Substitutions in a nanobody modelled against a DUF5333 protein

A tyrosine stood among leucines and a valine on a helical face of the target, with arginines close by. The target was a DUF5333 domain-containing protein from Pararhodobacter zhoushanensis, possibly a single domain of it, and the binder was a nanobody of 112 residues. Every structure and outcome below came from computation, with no assay behind it.

Target sequence: MSIKHAAFGAVVAATLGIAAPVQATSQEEINATLQADPQIWRDLFSLAVADEIRKNCETIEARTLRATGFVLGLYNEARSRGYSRQEIRAFQTADSTETRMRAEVMAYFAEHGVREGAPDTYCALGLSEIAAGSQAGELLRAR

Starting nanobody: EVQLVESGGGLVQAGGSLRLSCVASGITFLSLIMAWYRQPPGNERDWVATIIGEKIKYADSVKGRFTVSRDNAKNTLYLQMNSLEPEDTATYYCWDFFSDIWGQGTLVTVSS

Structure prediction before any mutation:
């Protein structure tokens, strides 16, 4: 069984090691890595939560200077990890990234009593985030 | 999915005014860093203005005639164009820094 075991292992290793075309799967792997990164994903999530609150609540606005620094810092963090601008953009616009972010933001809002079409529920969450000093709350202020 | 849609272009006489709008949709990460560019017929795309937070920088060719503003609640960037000249004839594009997305453009034609 040594040839069958070795050939079986080699076939399994070869099939598992087939990463060609690397460029196509490389972007998918970059996307998966960034989606799984706790810091990158948490920062993107915080931006998405803050953005949705300010768009649906007239009494809460972005803290423009702080939010600008946060966005630039997030971009620079991804660059410092060796990703190109094009790779970061492809990650951000990927369907898998958008789908997961939408689902997580919707679940978070539902958990905190936010209802679509009810601005007061967005405002209530926004005030709670600000008061708690969460990452999303640090991007916002009451008017 | 992030999308940018420009509007407000059209035909205007020299000396006239137009206001362009750029509406961002999708997850836009607050859209705090955006720019206007323009592409004259048969030429390269030229920078017009950039907004970074609340600071605005203009190309020399448009200073004093063009004004950028933003409505963060509507996620909309504006370009008010006054004292238009025939050389301002171009397709005008907005651009979002974080997503690196361009709109489809809106055509501005300034007749002499």
């Amino acid at each position: 069984m040594s040839i069958k075991h070795a050939a079986f292992g080699a076939v399994v290793a070869a099939t598992l090691g087939i990463a060609a075309p690397v460029q196509a799967t490389s972007q998918e792997e970059i996307n998966a890595t960034l989606q799984a990164d706790p810091q990158i994903w948490r920062d993107l999530f915080s931006l998405a939560v803050a953005d949705e609150i300010r768009k649906n609540c007239e009494t809460i606005e972005a803290r423009t200077l702080r939010a600008t620094g946060f966005v630039l810092g997030l971009y620079n963090e991804a660059r410092s990890r060796g990703y190109s601008r094009q790779e970061i953009r492809a990650f951000q616009t990927a369907d898998s990234t958008e789908t997961r972010m939408r689902a997580e933001v919707m679940a978070y809002f539902a958990e905190h009593g936010v209802r679509e079409g009810a601005p007061d529920t967005y405002c209530a969450l926004g005030l709670s985030e600000i008061a708690a000093g969460s990452q999303a709350g640090e991007l916002l202020r009451a008017r | 999915e992030v999308q940018l849609v420009e509007s407000g272009g059209g035909l205007v006489q020299a000396g006239g005014s137009l206001r362009l709008s750029c509406v961002a949709s999708g997850i836009t990460f607050l859209s705090l860093i955006m720019a206007w560019y323009r592409q004259p017929p048969g030429n390269e795309r030229d920078w017009v203005a950039t907004i970074i937070g609340e600071k605005i920088k203009y190309a020399d060719s448009v200073k004093g005639r063009f004004t950028v503003s933003r409505d963060n609640a509507k996620n909309t960037l504006y370009l008010q164009m006054n004292s238009l000249e025939p050389e301002d004839t171009a397709t005008y594009y907005c651009w979002d820094f974080f997503s690196d997305i361009w709109g489809q453009g809106t055509l501005v034609t300034v007749s002499s």

Residues are numbered sequentially along each chain, not by an antibody scheme. In the starting model, the tyrosine, target Y75, met F97 and F98 of the nanobody's CDR3 loop, while D100 and I101 of that loop rested against target R89. In CDR1, F29 lay on target L47, and L32 and I33 covered the region around target T68. E54 of CDR2 touched target T64. The framework added hydrogen bonds, from N72 and N75 to target R54 and from the E1 backbone to target E98.

All substitutions were in the nanobody. Each mutant was made from the best design so far, called the incumbent, and compared with it.

1. The G53N change was predicted to hurt binding severely. G53, in CDR2, had only grazed target T64 and T68. Asparagine adds a polar side chain and restricts a backbone that glycine leaves flexible, which may have been awkward in this setting. The mutant could not be placed reliably on the target, however, so no particular clash could be identified. The starting design remained the incumbent.

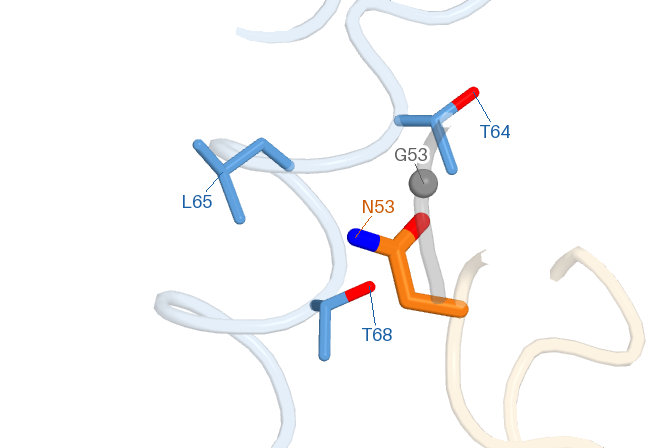
G53N near target T64, L65 and T68, with the old side chain in gray, the new one in orange and target residues in blue. Each close-up shows one of several predicted models, with close polar atoms joined by dashes; only those that persist from model to model count as bonds in the text.

2. D100E on the target: a probable impairment, by prediction. D100, in CDR3, had rested against target R89. Glutamate keeps the negative charge but carries it farther from the backbone, so the loss suggested that an acid near an arginine was not enough and that geometry also counted. The mutant's position on the target was uncertain, and it was dropped.

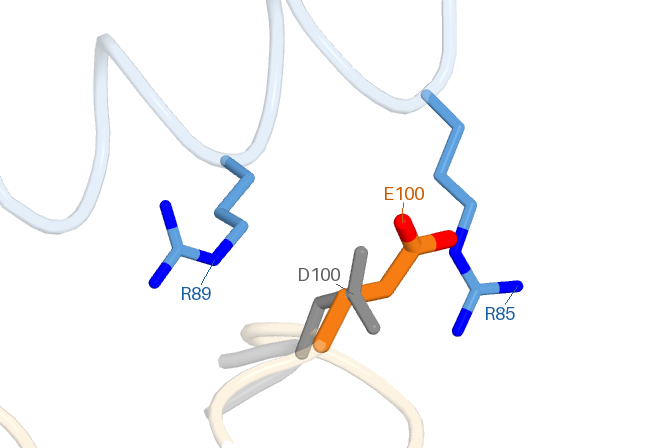
D100E laid onto the earlier design's pose, beside target R85 and R89.

3. The L30G variant was predicted to bind the target worse. L30, in CDR1, had made only a glancing contact with target L47, too little to explain the result. Glycine removes the hydrophobic side chain and loosens the backbone, so the leucine may have helped to hold the loop in shape. No dependable complex emerged, and L30 stayed.

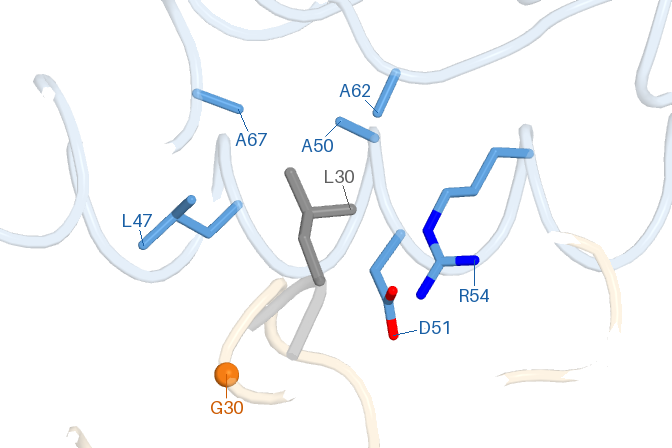
L30G laid onto the earlier design's pose, with target L47, D51, R54 and their neighbors.

4. The paired F29E and D100M changes were predicted to be about neutral for binding. The nanobody adopted a different pose. In CDR1, the phenylalanine that had lain on target L47 gave way to a glutamate that formed a salt bridge with target R54. In CDR3, the uncharged methionine met target T97 and E98, where the aspartate had met R89. One set of contacts had apparently been traded for another of similar worth, and the separate effects of the substitutions were unknown. The incumbent was kept.

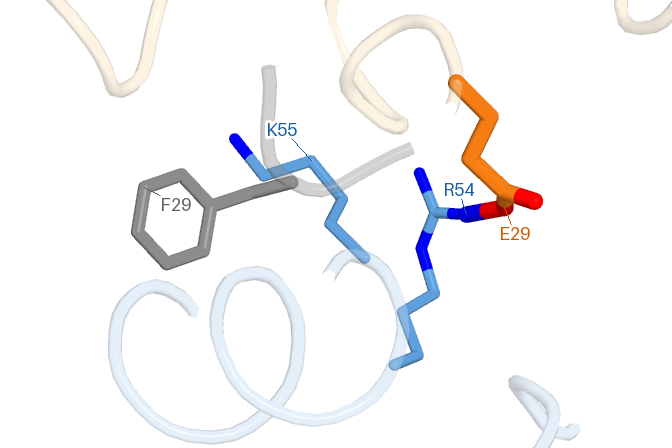
F29E with target R54 and K55, the old binder laid onto the new pose.

5. L30F with L32H on the target: probably a large impairment in modelled binding. Within CDR1, L30 had brushed target L47, and L32 had sat against target A67 and T68. Those small side chains offer a surface suited to leucine, and perhaps less so to a polar histidine ring, while phenylalanine at 30 would demand more room. Without a trustworthy model of the complex, neither substitution could be singled out. Both were discarded.

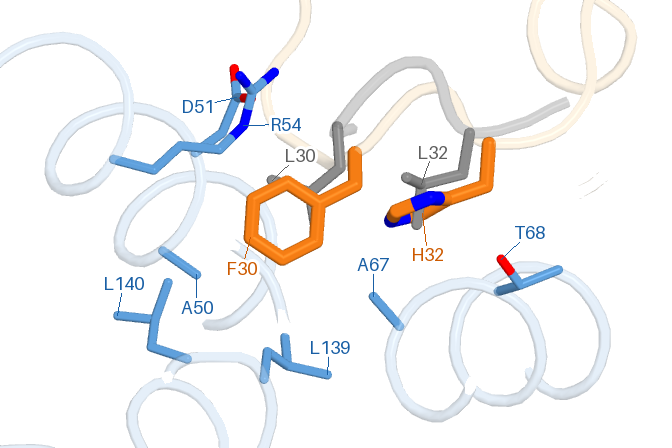
L30F and L32H laid onto the earlier design's pose, with target residues including D51, R54, A67 and T68.

6. The S99D variant was expected to bind the target worse. S99, in CDR3, had lightly touched target R89, Q92 and T93. An aspartate might in principle pair with the arginine, but it is costly to strip of water, and here it joined a loop already carrying D96 and D100. Either factor could have mattered, since the mutant's placement was unresolved. Serine was retained.

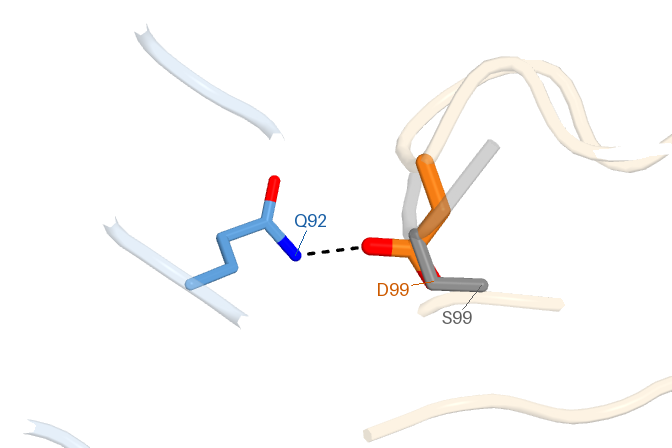
S99D beside target Q92.

7. The E54K change was predicted to hurt binding. E54, in CDR2, had lain against target T64 without a salt bridge. Lysine reversed the charge, which may have been unwelcome near a site bearing several arginines, although no reliable pose was available to test that inference. The incumbent stood.

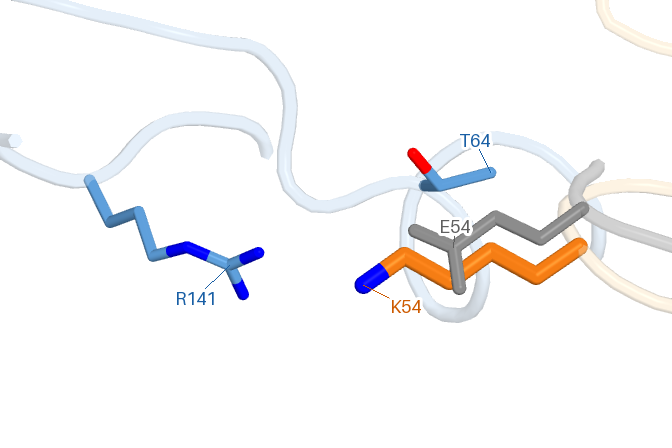
E54K with target T64 and R141.

8. W95Y with S99E on the target: a probable impairment in the computed binding. Both CDR3 positions had been marginal to the interface, W95 just reaching target R85 and S99 skimming target R89, Q92 and T93. The result echoed S99D, which also put an acid at 99, but the smaller ring at 95 could equally have disturbed the base of the loop. The mutant had no well-defined position on the target and was set aside.

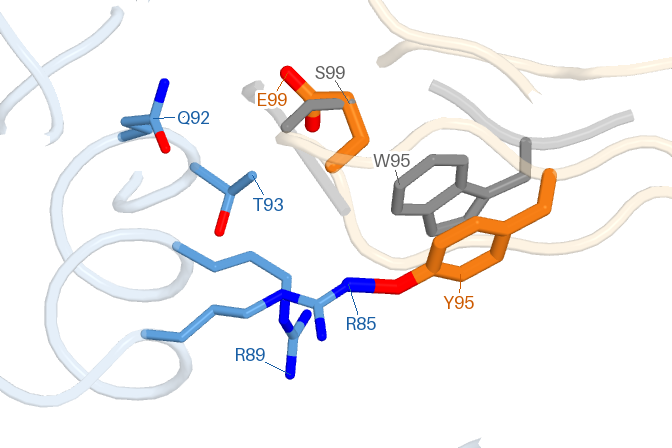
S99E and W95Y with target R85, R89, Q92 and T93.

9. The I33L and E54H variant was predicted to bind the target far worse. I33 of CDR1 had nestled against target T68 and L72, and E54 of CDR2 against target T64. Leucine is as hydrophobic as isoleucine but branches at a different carbon, which can spoil a close fit. Histidine, like the earlier lysine, removed the negative charge at 54. The new contacts could not be established, nor the loss divided between the substitutions, and neither was kept.

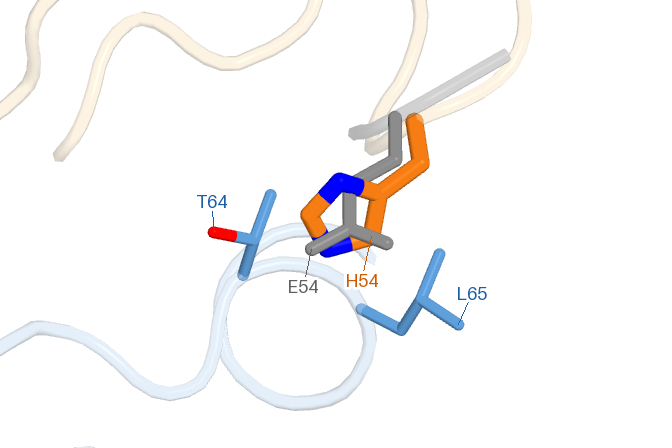
E54H beside target T64 and L65.

10. The L30Y and S99Y changes together were predicted to hurt binding severely. L30 in CDR1 had been at the edge of target L47, and S99 in CDR3 at the edge of target R89, Q92 and T93. Light contact need not mean spare room, and either tyrosine may have crowded its surroundings. That remained conjecture, as the mutant gave no convincing complex. The incumbent was unchanged.

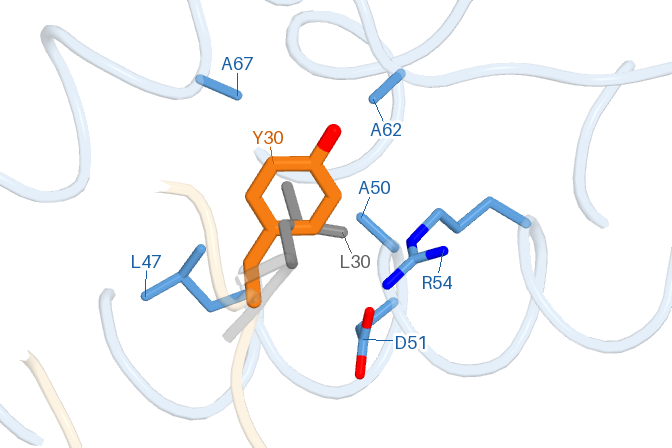
L30Y among target L47, A50, D51, R54, A62 and A67.

11. F29D with I101L on the target: a probable impairment, and by prediction a large one. F29 of CDR1 had covered target L47, and I101 of CDR3 had leaned on target R89. Aspartate cannot replace a ring's hydrophobic surface, and it is shorter than the glutamate that reached target R54 in mutant 4. The altered branching at 101 might also have contributed. No pose could be trusted, and the pair was dropped.

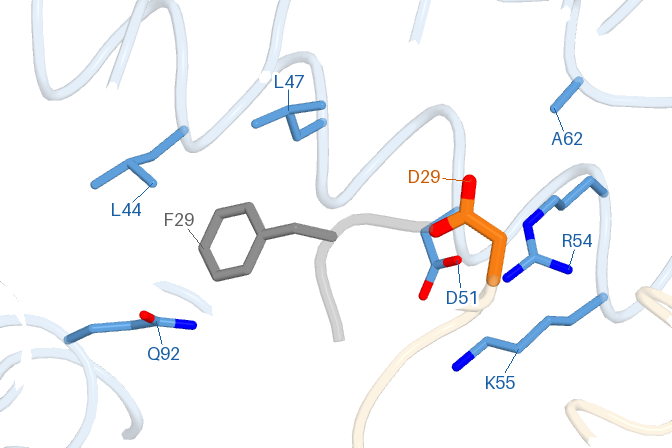
F29D laid onto the earlier design's pose, with target residues including L47, D51, R54 and K55.

12. The T28N and F98I variant was expected to bind the target worse. T28, in CDR1, had only brushed target D51 and R54. F98, in CDR3, had occupied a largely hydrophobic patch formed by target L44, V71, L74, Y75 and Q92. Isoleucine keeps the nonpolar character but lacks the ring's reach and flat face, making it a plausible cause, though T28N could not be excluded. The mutant's placement was doubtful, and it went no further.

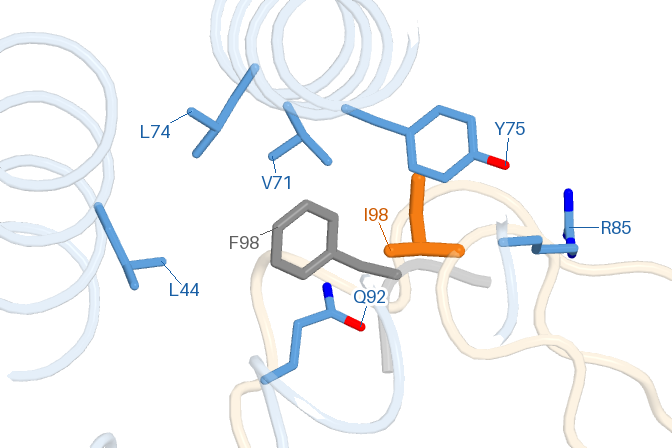
F98I with target L44, V71, L74, Y75, R85 and Q92.

13. The F98R change was predicted to hurt binding severely. This time the CDR3 phenylalanine was replaced alone, and no credible complex was obtained. Arginine would bring a charge to the nonpolar surface of target L44, V71, L74 and Y75, probably with nothing to repay its lost hydration. F98 was retained.

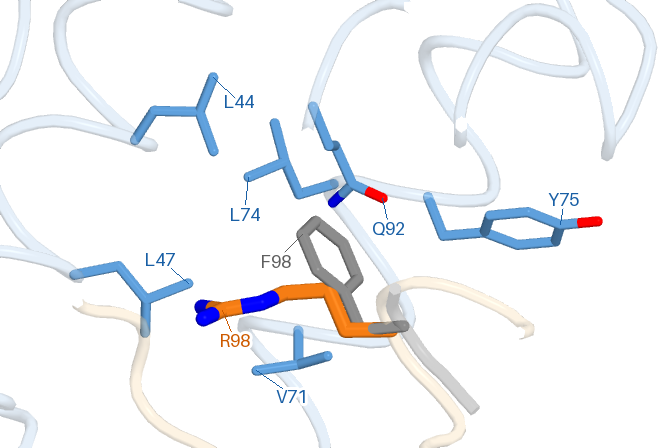
F98R with target L44, L47, V71, L74, Y75 and Q92.

14. S31Y on the target: a probable improvement in predicted binding. Neither the serine nor the tyrosine at this CDR1 position made a steady contact with the target. Elsewhere, nanobody I27 came to rest against target D51, while the E1 backbone lost its hydrogen bond to target E98 and F98 lost touch with target L74. The tyrosine may have acted indirectly by resettling CDR1, but the contacts did not clearly explain the gain. This mutant became the incumbent.

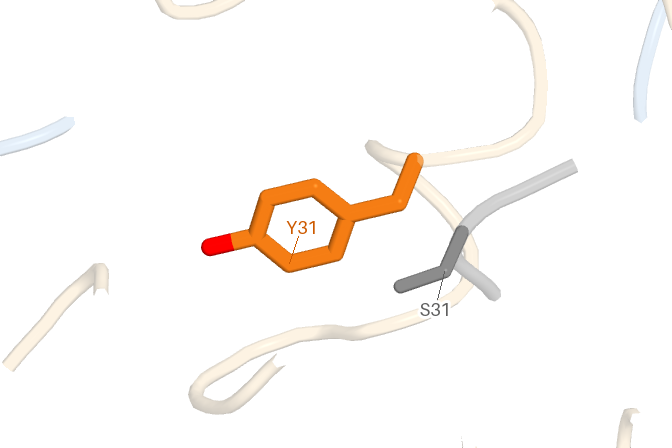
S31Y, with no target residue close enough to be drawn.

15. The G53N and S99G variant, which carried Y31 forward, was predicted to bind the target better. In CDR2, G53 had merely grazed target T64, whereas N53 formed a hydrogen bond with target T68. In CDR3, S99 had rested on target R89 in the incumbent, and G99 only skimmed target Y75, R85, Q86 and R89. Its neighbors gained contacts: D96 made a salt bridge with target R89, and D100 a hydrogen bond with target Q86. Glycine may have let the loop settle where those side chains could reach their partners.

G53N alone had been strongly unfavorable in the starting design, so its effect may have depended on Y31, G99 or both, or its cost may simply have been outweighed. Neither substitution could be credited separately. Both entered the new incumbent.

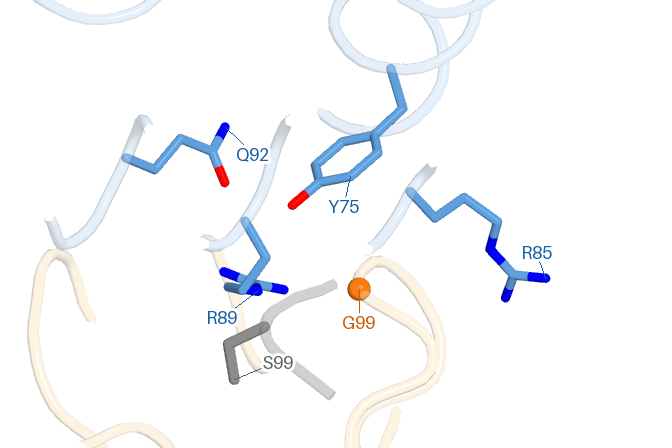
S99G with target Y75, R85, R89 and Q92.

16. The D96G and G99S changes were together predicted to hurt binding. In CDR3, G96 made no steady contact where aspartate had formed the salt bridge to target R89, and the restored S99 lightly touched target R89 and Q92. The pose shifted. Nanobody I27, Y31 and F98 lost their contacts with target D51, R89 and L72, respectively. New hydrogen bonds, from the G26 backbone to target K55 and from T28 to target D51 and R54, apparently did not compensate. The missing salt bridge was a likely contributor, though confounded with the return of serine. The incumbent was kept.

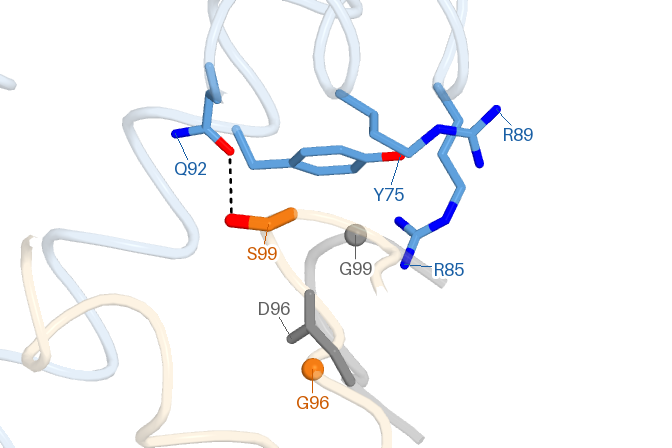
G99S and D96G with target Y75, R85, R89 and Q92.

17. F98W on the target: probably a large impairment in computed binding. In the incumbent, F98 of CDR3 had lain against target V71, L72 and Y75, with a backbone hydrogen bond to target R85. Tryptophan kept Y75 but otherwise met target L74 and I88, and that hydrogen bond was gone. The D96 salt bridge to target R89 also disappeared, as did backbone hydrogen bonds from F97 to target R85 and from D100 to target Q86. In exchange, nanobody F29 reached target L139, I33 reached target L72, and E54 hydrogen-bonded to target T64. The larger ring seemed to have pulled CDR3 away from its polar partners, and it was not adopted.

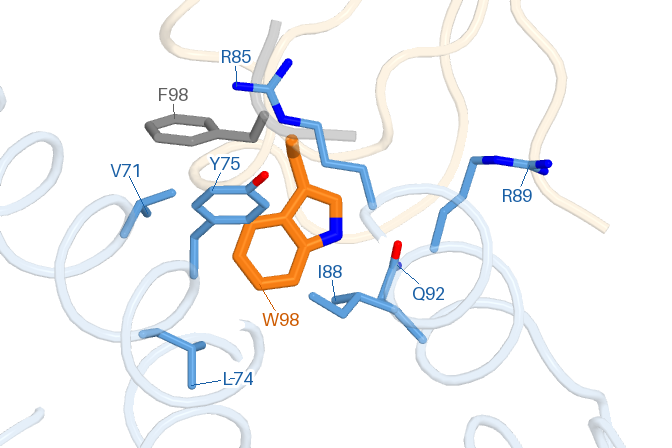
F98W with target V71, L74, Y75, R85, I88, R89 and Q92.

The best design overall was mutant 15, carrying S31Y, G53N and S99G. It was predicted to bind far better than the starting nanobody, although its modelled interface was only moderately confident.

Final nanobody: EVQLVESGGGLVQAGGSLRLSCVASGITFLYLIMAWYRQPPGNERDWVATIINEKIKYADSVKGRFTVSRDNAKNTLYLQMNSLEPEDTATYYCWDFFGDIWGQGTLVTVSS

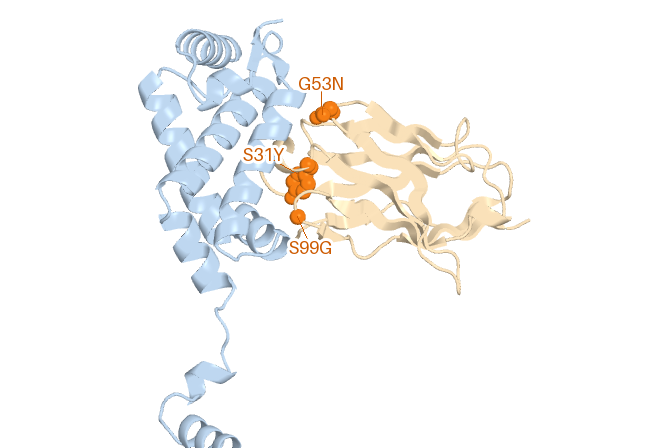
The whole final complex, with the target in pale blue, the binder in pale orange and the side chains that differ from the start as orange spheres.

For this target, the predictions favored hydrophobic contacts bordered by well-placed polar ones. Nanobody position 98 was best served by phenylalanine against target V71, L72 and Y75. Around it, CDR3 supplied an aspartate at 96 for target R89, another at 100 for target Q86, backbone hydrogen bonds to target R85, and I101 against target Q86 and R89. That arrangement came with glycine at 99.

CDR1 supplied mainly nonpolar side chains: I27 and F29 around target L47 and D51, L30 against target Q92, and L32 and I33 at target T68. Tyrosine was favored at 31 and lay against target R89 in the final model. In CDR2, asparagine at 53 offered a hydrogen bond to target T68, but was part of a favored design only alongside Y31 and G99.

The predictions argued most clearly against arginine or tryptophan at 98. In the starting design they also disfavored glycine at 30, lysine at 54, aspartate at 99, glutamate at 100, and asparagine at 53 on its own. Aromatic rings at 30 and the removal of D96 fared poorly too, but only as parts of paired substitutions, so those warnings were less certain.